Substitutions in a minibinder against a DUF4258 domain-containing protein

The target was a bacterial DUF4258 domain-containing protein.

Target sequence: MNNSEKDSILFEIITPLGFVVRTTVGYWNIISTVKHPIMQNRLEDVMQTLMSPDEIRVSKNDEKVFLFYRADGNKRWVCAVSKKLEIDGFLITAYRTSAIKEGILLWQK

Starting binder sequence: ESEYEKFLLKALKKFLDTEFEEAEKNNEKFTFSVLDKIMYKLLKLLDAFEALTGYDDDEELEAELLSLFFEFFYKYKKKSKQ

All structures and binding outcomes here were computed rather than measured.

Trial 1 applied Phe32Leu + Ala63Phe + Leu66Val to the starting binder, the first parent (the best design so far). In its second helix, Phe32 touched target Asp7, Thr24 and Phe90; in its third, Ala63 grazed target Val81 and Ile92, and Leu66 rested on Ile92 and Thr93. The variant was predicted to bind much more weakly and could not be placed reliably. Crowding at 63 or reduced packing by the smaller side chains could have been responsible.

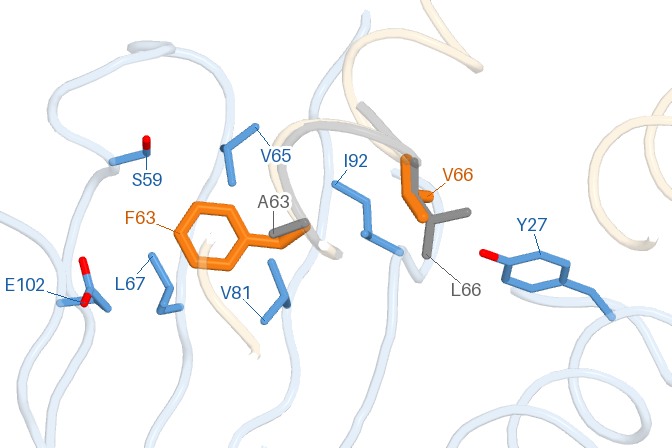
Ala63Phe and Leu66Val near target Val81 and Ile92, with old side chains gray, new ones orange and target residues blue. Only one of the repeated predictions is pictured each time, with dashes for its possible hydrogen bonds; the discussion ignores those that don't recur across predictions.

Trial 2 was Asp36Asn + Glu62Arg + Ala63Leu. Besides Ala63, this replaced Asp36, which lay against target Ile30, and Glu62, which touched target Lys35 and hydrogen-bonded to His36 and Thr93. Predicted binding was much weaker, with no trustworthy model of the complex. Arginine may have suited that site poorly, bringing positive charge beside a lysine and no good hydrogen-bond acceptor.

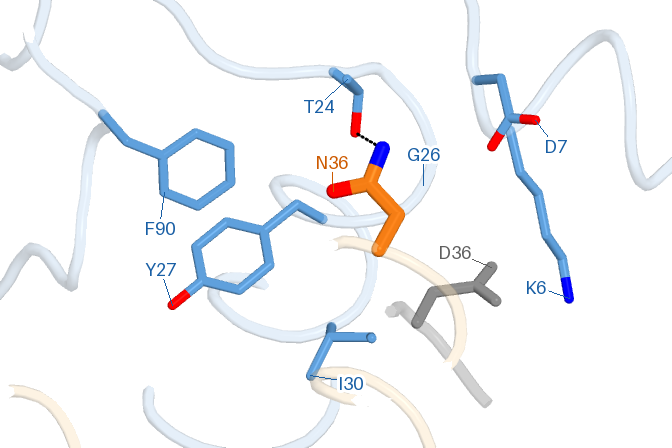
Asp36Asn with target Lys6, Tyr27 and Ile30.

Trial 3 altered the third helix with Glu59Asn + Glu64Met + Leu66Met. Glu59 leaned on target Tyr95, Glu64 hydrogen-bonded to target Asn61, and Leu66 covered target Ile92 and Thr93. This design was predicted to bind more weakly. Asn59 kept its partner, but Met64 touched Asn61 without the hydrogen bond and Met66 lost Thr93. Either loss might have mattered.

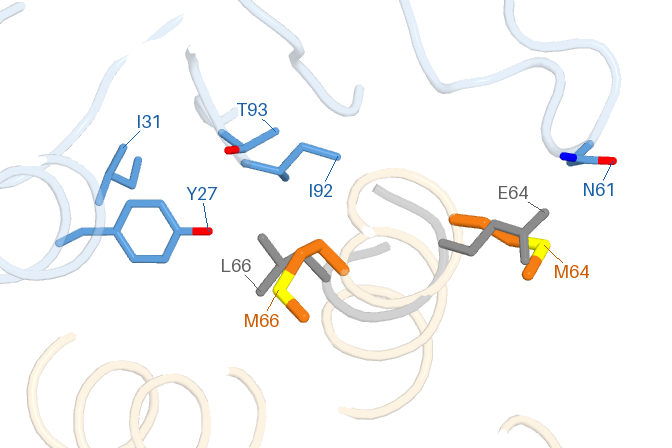
Leu66Met and Glu64Met with target Asn61, Ile92 and Thr93.

Trial 4 combined Met39Glu + Glu50Gln + Glu59Phe. Met39 sat against target Tyr27 and Ile30, Glu50 formed a salt bridge with target Lys35, and Glu59 touched target Tyr95. The prediction was for much weaker binding, and the binding geometry was uncertain. Putting a charge against a hydrophobic patch was a plausible cost, as was neutralizing a partner of the lysine.

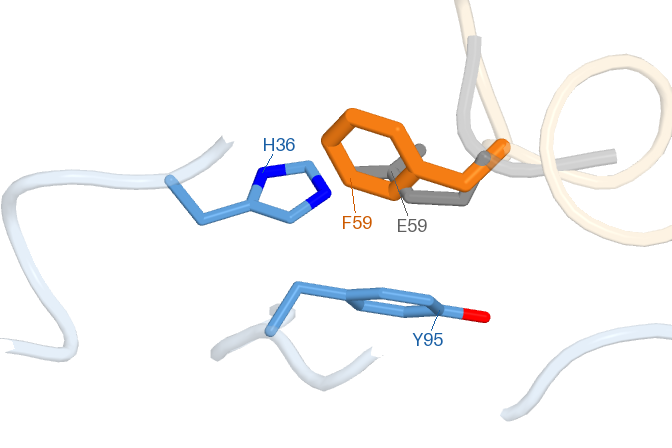
Glu59Phe beside target His36 and Tyr95.

Trial 5 made one substitution, Ala63Pro, where the alanine only brushed target Val81 and Ile92. It was predicted to bind much more weakly. Pro63 packed against Val81, while the binder's distant Phe32 slid from target Thr24 and Phe90 toward Lys6, Gly26 and Tyr27. Proline lacks the backbone NH that a helix needs and may have distorted this one. Every replacement tried at 63 so far was also bulkier than alanine, suggesting limited room.

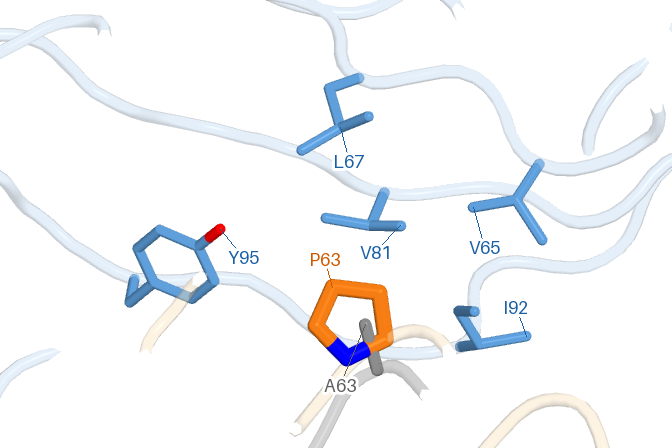
Ala63Pro with target Val65, Val81 and Ile92.

Trial 6 introduced Met39Phe + Leu43Tyr + Lys78His. Met39 contacted target Tyr27 and Ile30, Leu43 contacted target Val34 and Lys35, and Lys78 paired with target Glu86. Binding was predicted to be much weaker. Phe39 retained its neighbors, but the binder's Tyr43 and Tyr40 both missed Val34, and His78 had no lasting partner. The new rings may have fitted poorly against the target helix, with the lost salt bridge adding to the cost.

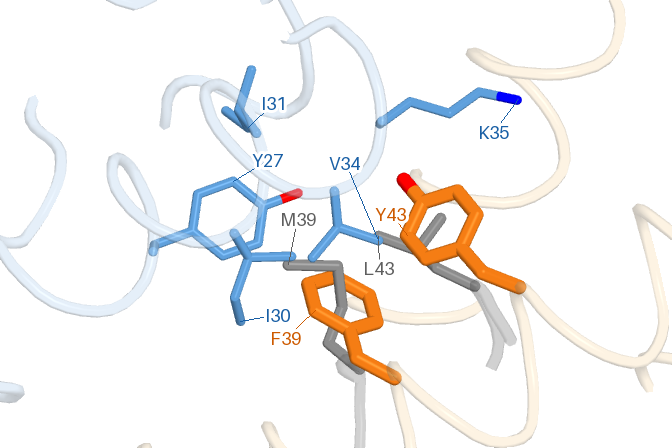
Met39Phe and Leu43Tyr along target Tyr27, Ile30, Val34 and Lys35.

Trial 7 was Met39Asp + Leu66Phe + Glu71Lys. Met39 and Leu66 covered the target's Tyr27/Ile30 and Ile92/Thr93 patches, while Glu71, near target Asp62, formed a salt bridge with Lys83. The variant was predicted to bind much more weakly and gave no dependable complex. An acid at 39 was again suspect, though a bulky ring at 66 or a lysine facing Lys83 could also have hurt.

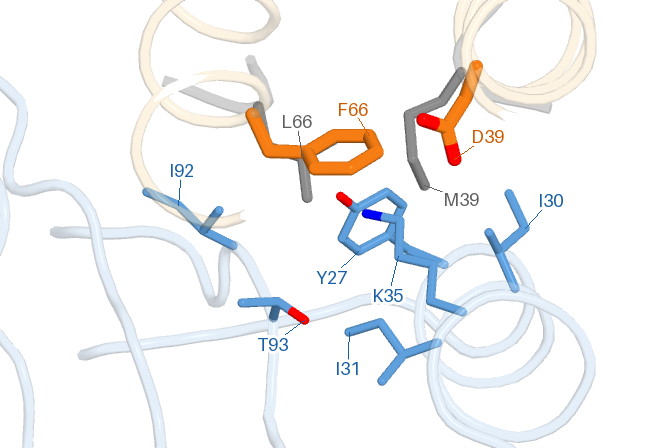
Leu66Phe and Met39Asp with target Tyr27, Ile30, Ile92 and Thr93.

Trial 8 tested Asp36Tyr + Tyr40Val + Tyr74Lys, whose original residues lay on target Ile30, Val34 and Leu85, respectively. Much weaker binding was predicted. The binder's position was unresolved, so the cause was too, although removing both tyrosines could have uncovered hydrophobic target surface.

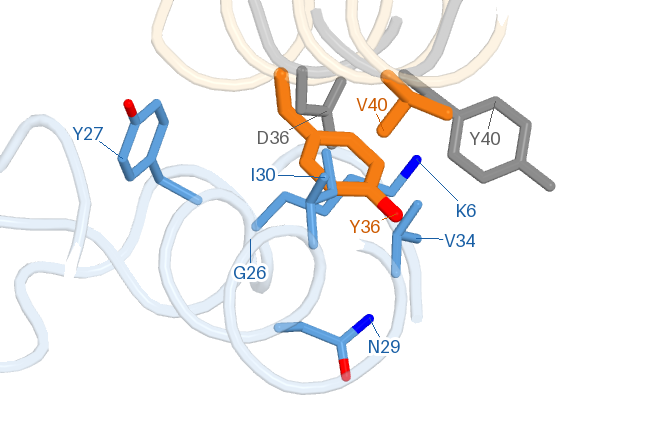
Asp36Tyr and Tyr40Val near target Ile30 and Val34, with the variant laid onto the parent's pose.

Trial 9 made Thr31Val in the second helix, where the threonine hydrogen-bonded to target Asp7. The variant was predicted to bind more tightly and became the parent. Val31 simply packed against Asp7, and the binder's Phe32 moved from target Asp7, Thr24 and Phe90 to Gly26, Tyr27 and Ile30. Valine resembles threonine with a methyl in place of the hydroxyl, so that hydrogen bond was apparently dispensable. The ring's shift alone did not explain the gain, since a similar one occurred in trial 5.

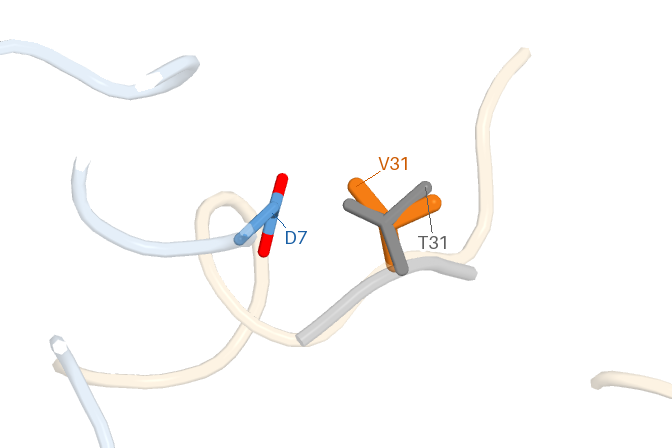
Thr31Val beside target Asp7.

Trial 10 combined Val31Thr + Phe32Tyr + Glu64Ile. Val31 touched target Asp7, Phe32 lay on target Gly26, Tyr27 and Ile30, and Glu64 hydrogen-bonded to target Asn61. The design was predicted to bind much more weakly than its parent. Thr31 scarcely reached Asp7, Tyr32 settled on target Asp7, Thr24 and Phe90, and Ile64 met Asn61 without a hydrogen bond. Undoing the favorable valine probably contributed, but the effects could not be separated.

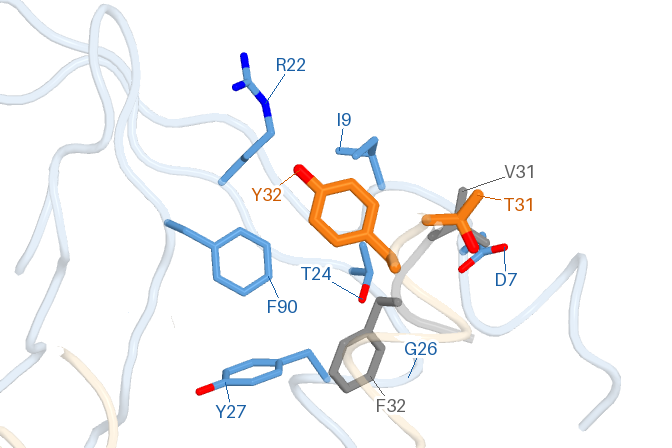
Phe32Tyr and Val31Thr with target Asp7, Thr24 and Phe90.

Trial 11 was Asn27Gly + Glu64Ile + Tyr74Glu. The binder's loop residue Asn27 had no regular partner, Glu64 bonded to target Asn61, and Tyr74 touched target Leu85 and hydrogen-bonded to Glu86. Predicted binding was about unchanged, and the parent was kept. Gly27 stayed clear of the target, Ile64 still touched Asn61, and Glu74 retained only Leu85. The lost hydrogen bonds either mattered little here or were offset.

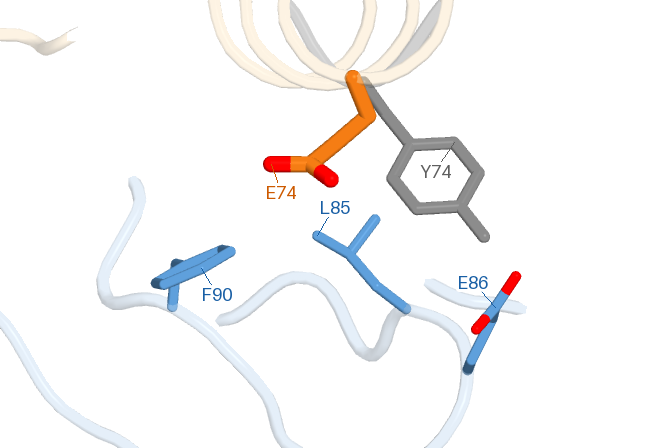
Tyr74Glu near target Leu85, Glu86 and Phe90.

Trial 12 introduced Phe32Trp + Leu46Met + Glu59Arg. Phe32 rested on target Gly26, Tyr27 and Ile30, Leu46 skimmed target Lys35, and Glu59 touched target Tyr95. This variant was predicted to bind much more weakly. Met46 and Arg59 kept those contacts, while Trp32 spread toward target Lys6, Asp7 and Thr24. The binder's Ser33 lost target Asn3, Lys6 and its backbone hydrogen bond to Asp7, so the larger ring may have dislodged its neighbor.

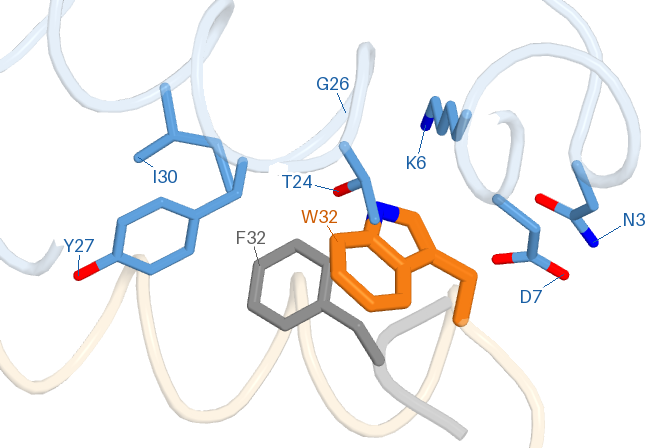
Phe32Trp with target Lys6, Asp7, Thr24 and Tyr27.

Trial 13 tested Val31Ala + Met39Leu + Glu59Gln. Val31 contacted target Asp7, Met39 now spanned target Tyr27, Ile30 and Ile31, and Glu59 touched target Tyr95. Weaker binding was predicted. Gln59 stayed on Tyr95, but Ala31 hardly touched Asp7 and Leu39 missed Ile31. Thinner packing may have outweighed contacts gained along the third helix.

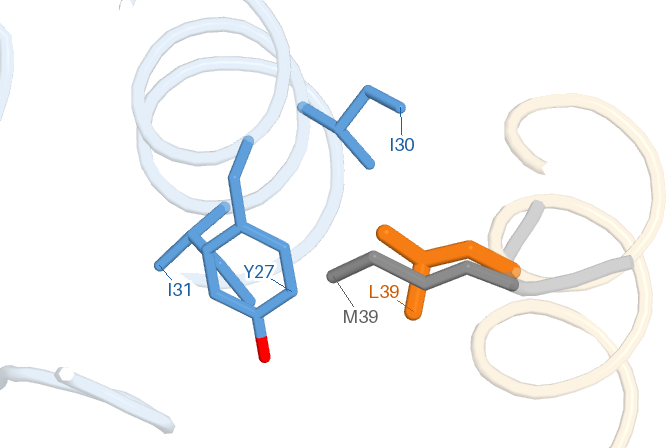
Met39Leu against target Tyr27, Ile30 and Ile31.

Trial 14 was Phe32Met + Glu62Asp + Ala63Leu. Phe32 lay on the target helix around Tyr27, Glu62 hydrogen-bonded to target His36 and Thr93, and Ala63 sat just off target Val81 and Ile92. The design was predicted to bind much more weakly, with no credible placement. Aspartate may have been too short for glutamate's hydrogen bonds, although losing the ring at 32 or enlarging 63 offered other explanations.

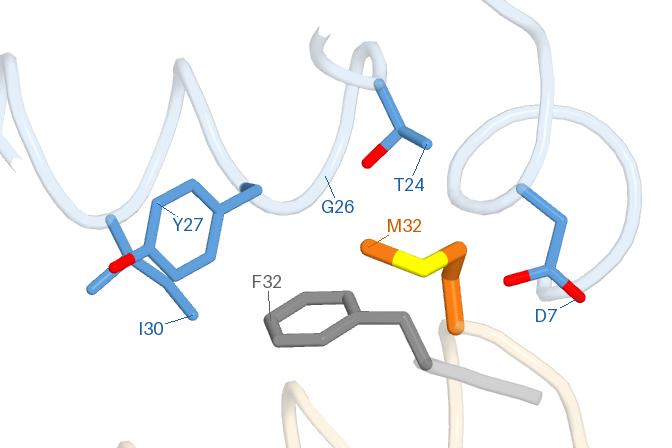
Phe32Met near target Gly26, Tyr27 and Ile30.

Trial 15 combined Phe32Tyr + Met39Leu + Asp56Glu. Phe32 touched target Gly26, Tyr27 and Ile30, Met39 touched target Tyr27, Ile30 and Ile31, and Asp56, in a loop, had no steady partner. Tighter binding was predicted, and this became the parent. Tyr32 moved to Asp7, Thr24 and Phe90, Leu39 kept methionine's contacts, and Glu56 remained free. The binder's Leu35 also reached target Tyr27, though salt bridges to target Lys6 and Lys35 were lost. Better hydrophobic packing was a possible reason, but Tyr32 and Leu39 had each appeared in a variant predicted to be weaker, when Val31 was absent.

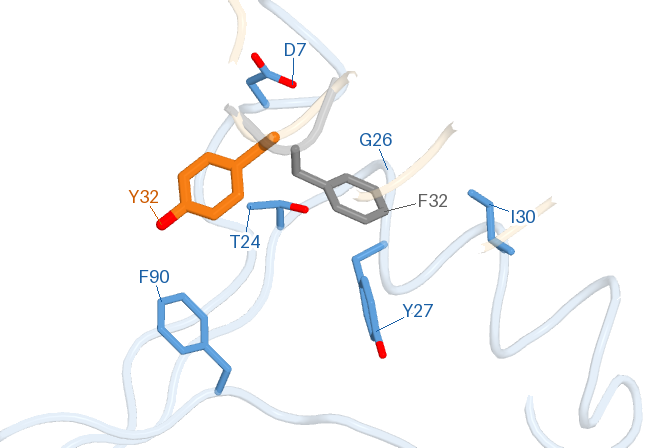
Phe32Tyr with target Asp7, Thr24 and Phe90.

Trial 16 made Glu64Ile alone, in a parent whose glutamate only grazed target Asn61. It was predicted to bind much more weakly. Ile64 packed on Asn61, while the binder's Leu39 lost target Ile31 and its Glu59 lost a hydrogen bond to target Thr97. Salt bridges appeared to target Lys101 and Glu86. These mixed changes did not explain so large a drop.

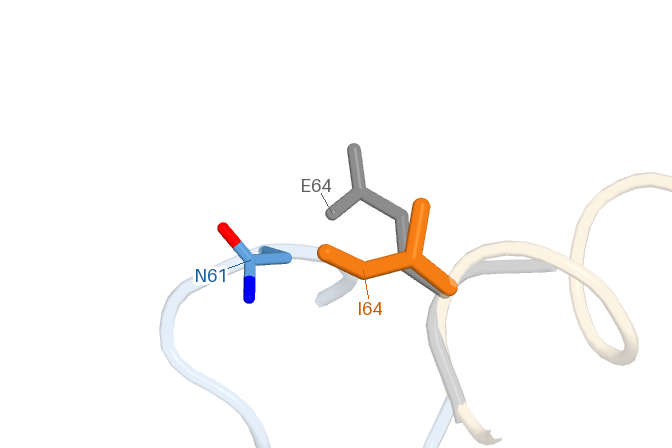
Glu64Ile beside target Asn61.

Trial 17 introduced Glu59Asn + Phe69Leu + Phe70Leu. Glu59 touched target Tyr95 and hydrogen-bonded to Thr97, Phe69 brushed target Tyr27, and Phe70 nestled among target Tyr27, Lys83, Leu85, Phe90 and Ile92. The variant was predicted to bind more tightly and became the parent. Asn59 kept Tyr95, Leu69 had no stable contact, and Leu70 retained all but Lys83. Elsewhere the binder's Phe30 gained target Ser4 and Asp7, and its Tyr32 backbone bonded to Asp7, although its Glu71 lost the Lys83 salt bridge. Smaller side chains may have let the binder seat better, but no substitution was isolated.

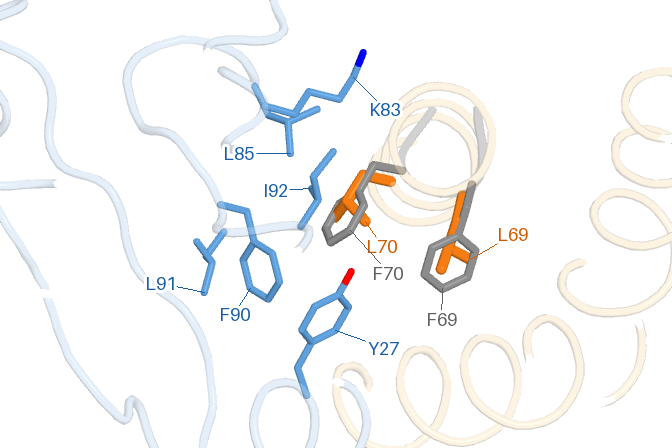
Phe70Leu and Phe69Leu with target Tyr27, Leu85, Phe90 and Ile92.

Trial 18 was Tyr40Leu + Glu71Asp + Tyr74Glu. Tyr40 lay on target Val34, Glu71 hardly reached target Lys83, and Tyr74 rested on target Leu85. Predicted binding was weaker. Leu40 shifted to target Ile30, Glu74 kept Leu85, and Asp71 paired with Lys83 but approached the like-charged target Asp62. The binder's Phe30 also lost target Asn3, Ser4 and Asp7. Lost packing and repulsion may have outweighed the salt bridge.

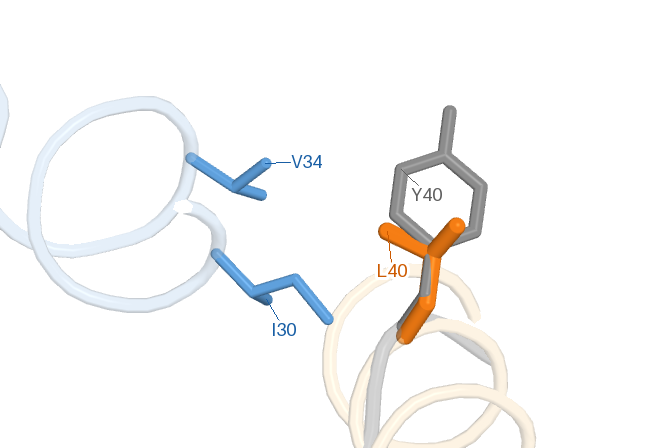
Tyr40Leu with target Ile30 and Val34.

Trial 19 made Glu64Ile in the current parent, where Glu64 hydrogen-bonded to target Asn61. The variant was predicted to bind more weakly. Ile64 touched Asn61 without that bond, and the binder's Phe30 again left target Asn3, Ser4 and Asp7. Isoleucine, branched and nonpolar, probably suited this helical position beside a polar loop less well, though trial 11 showed that the cost depended on context.

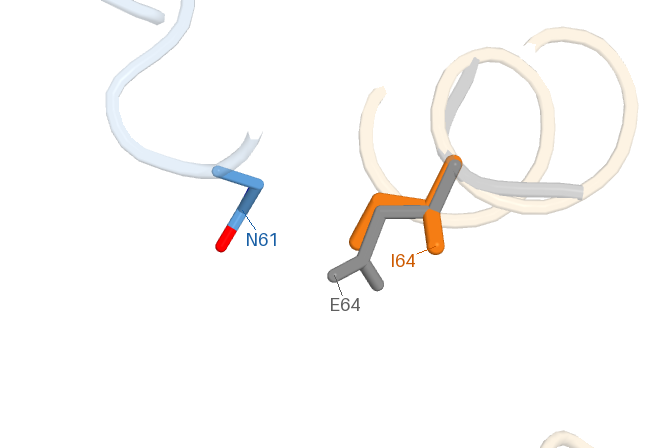
Glu64Ile next to target Asn61.

The best design overall came from trial 17 and carried Thr31Val + Phe32Tyr + Met39Leu + Asp56Glu + Glu59Asn + Phe69Leu + Phe70Leu. It was predicted to bind much more tightly than the starting binder, with a confidently modelled interface.

Final binder sequence: ESEYEKFLLKALKKFLDTEFEEAEKNNEKFVYSVLDKILYKLLKLLDAFEALTGYEDDNELEAELLSLLLEFFYKYKKKSKQ

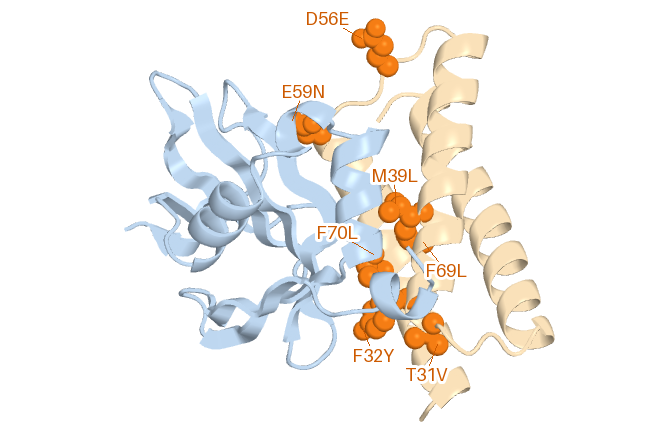
The final complex, with the target pale blue, the binder pale orange and side chains that differ from the start as orange spheres.

The predictions favored a hydrophobic center of moderately sized side chains. Binder leucines at 35, 39, 43, 66 and 70, together with Tyr40, covered target Tyr27, Ile30, Ile31, Val34, Phe90 and Ile92. At one end, valine was preferred at 31, and Tyr32 lay on target Thr24 and Phe90 while the backbone of binder residues 31 to 33 hydrogen-bonded to target Asp7. Around the center, the favored design kept polar partners: binder Glu62 for target His36 and Thr93, Glu64 for Asn61, Ser67 for Asp62 and Lys83, Asp57 for Lys35, and Lys78 for Glu86.

The predictions argued most directly against proline at binder position 63 and isoleucine at 64. With less certainty, because the substitutions came in groups, they also disfavored bulky residues at 63, acids at 39, leucine, methionine or tryptophan at 32, and replacing Tyr40, Glu62 or Leu66.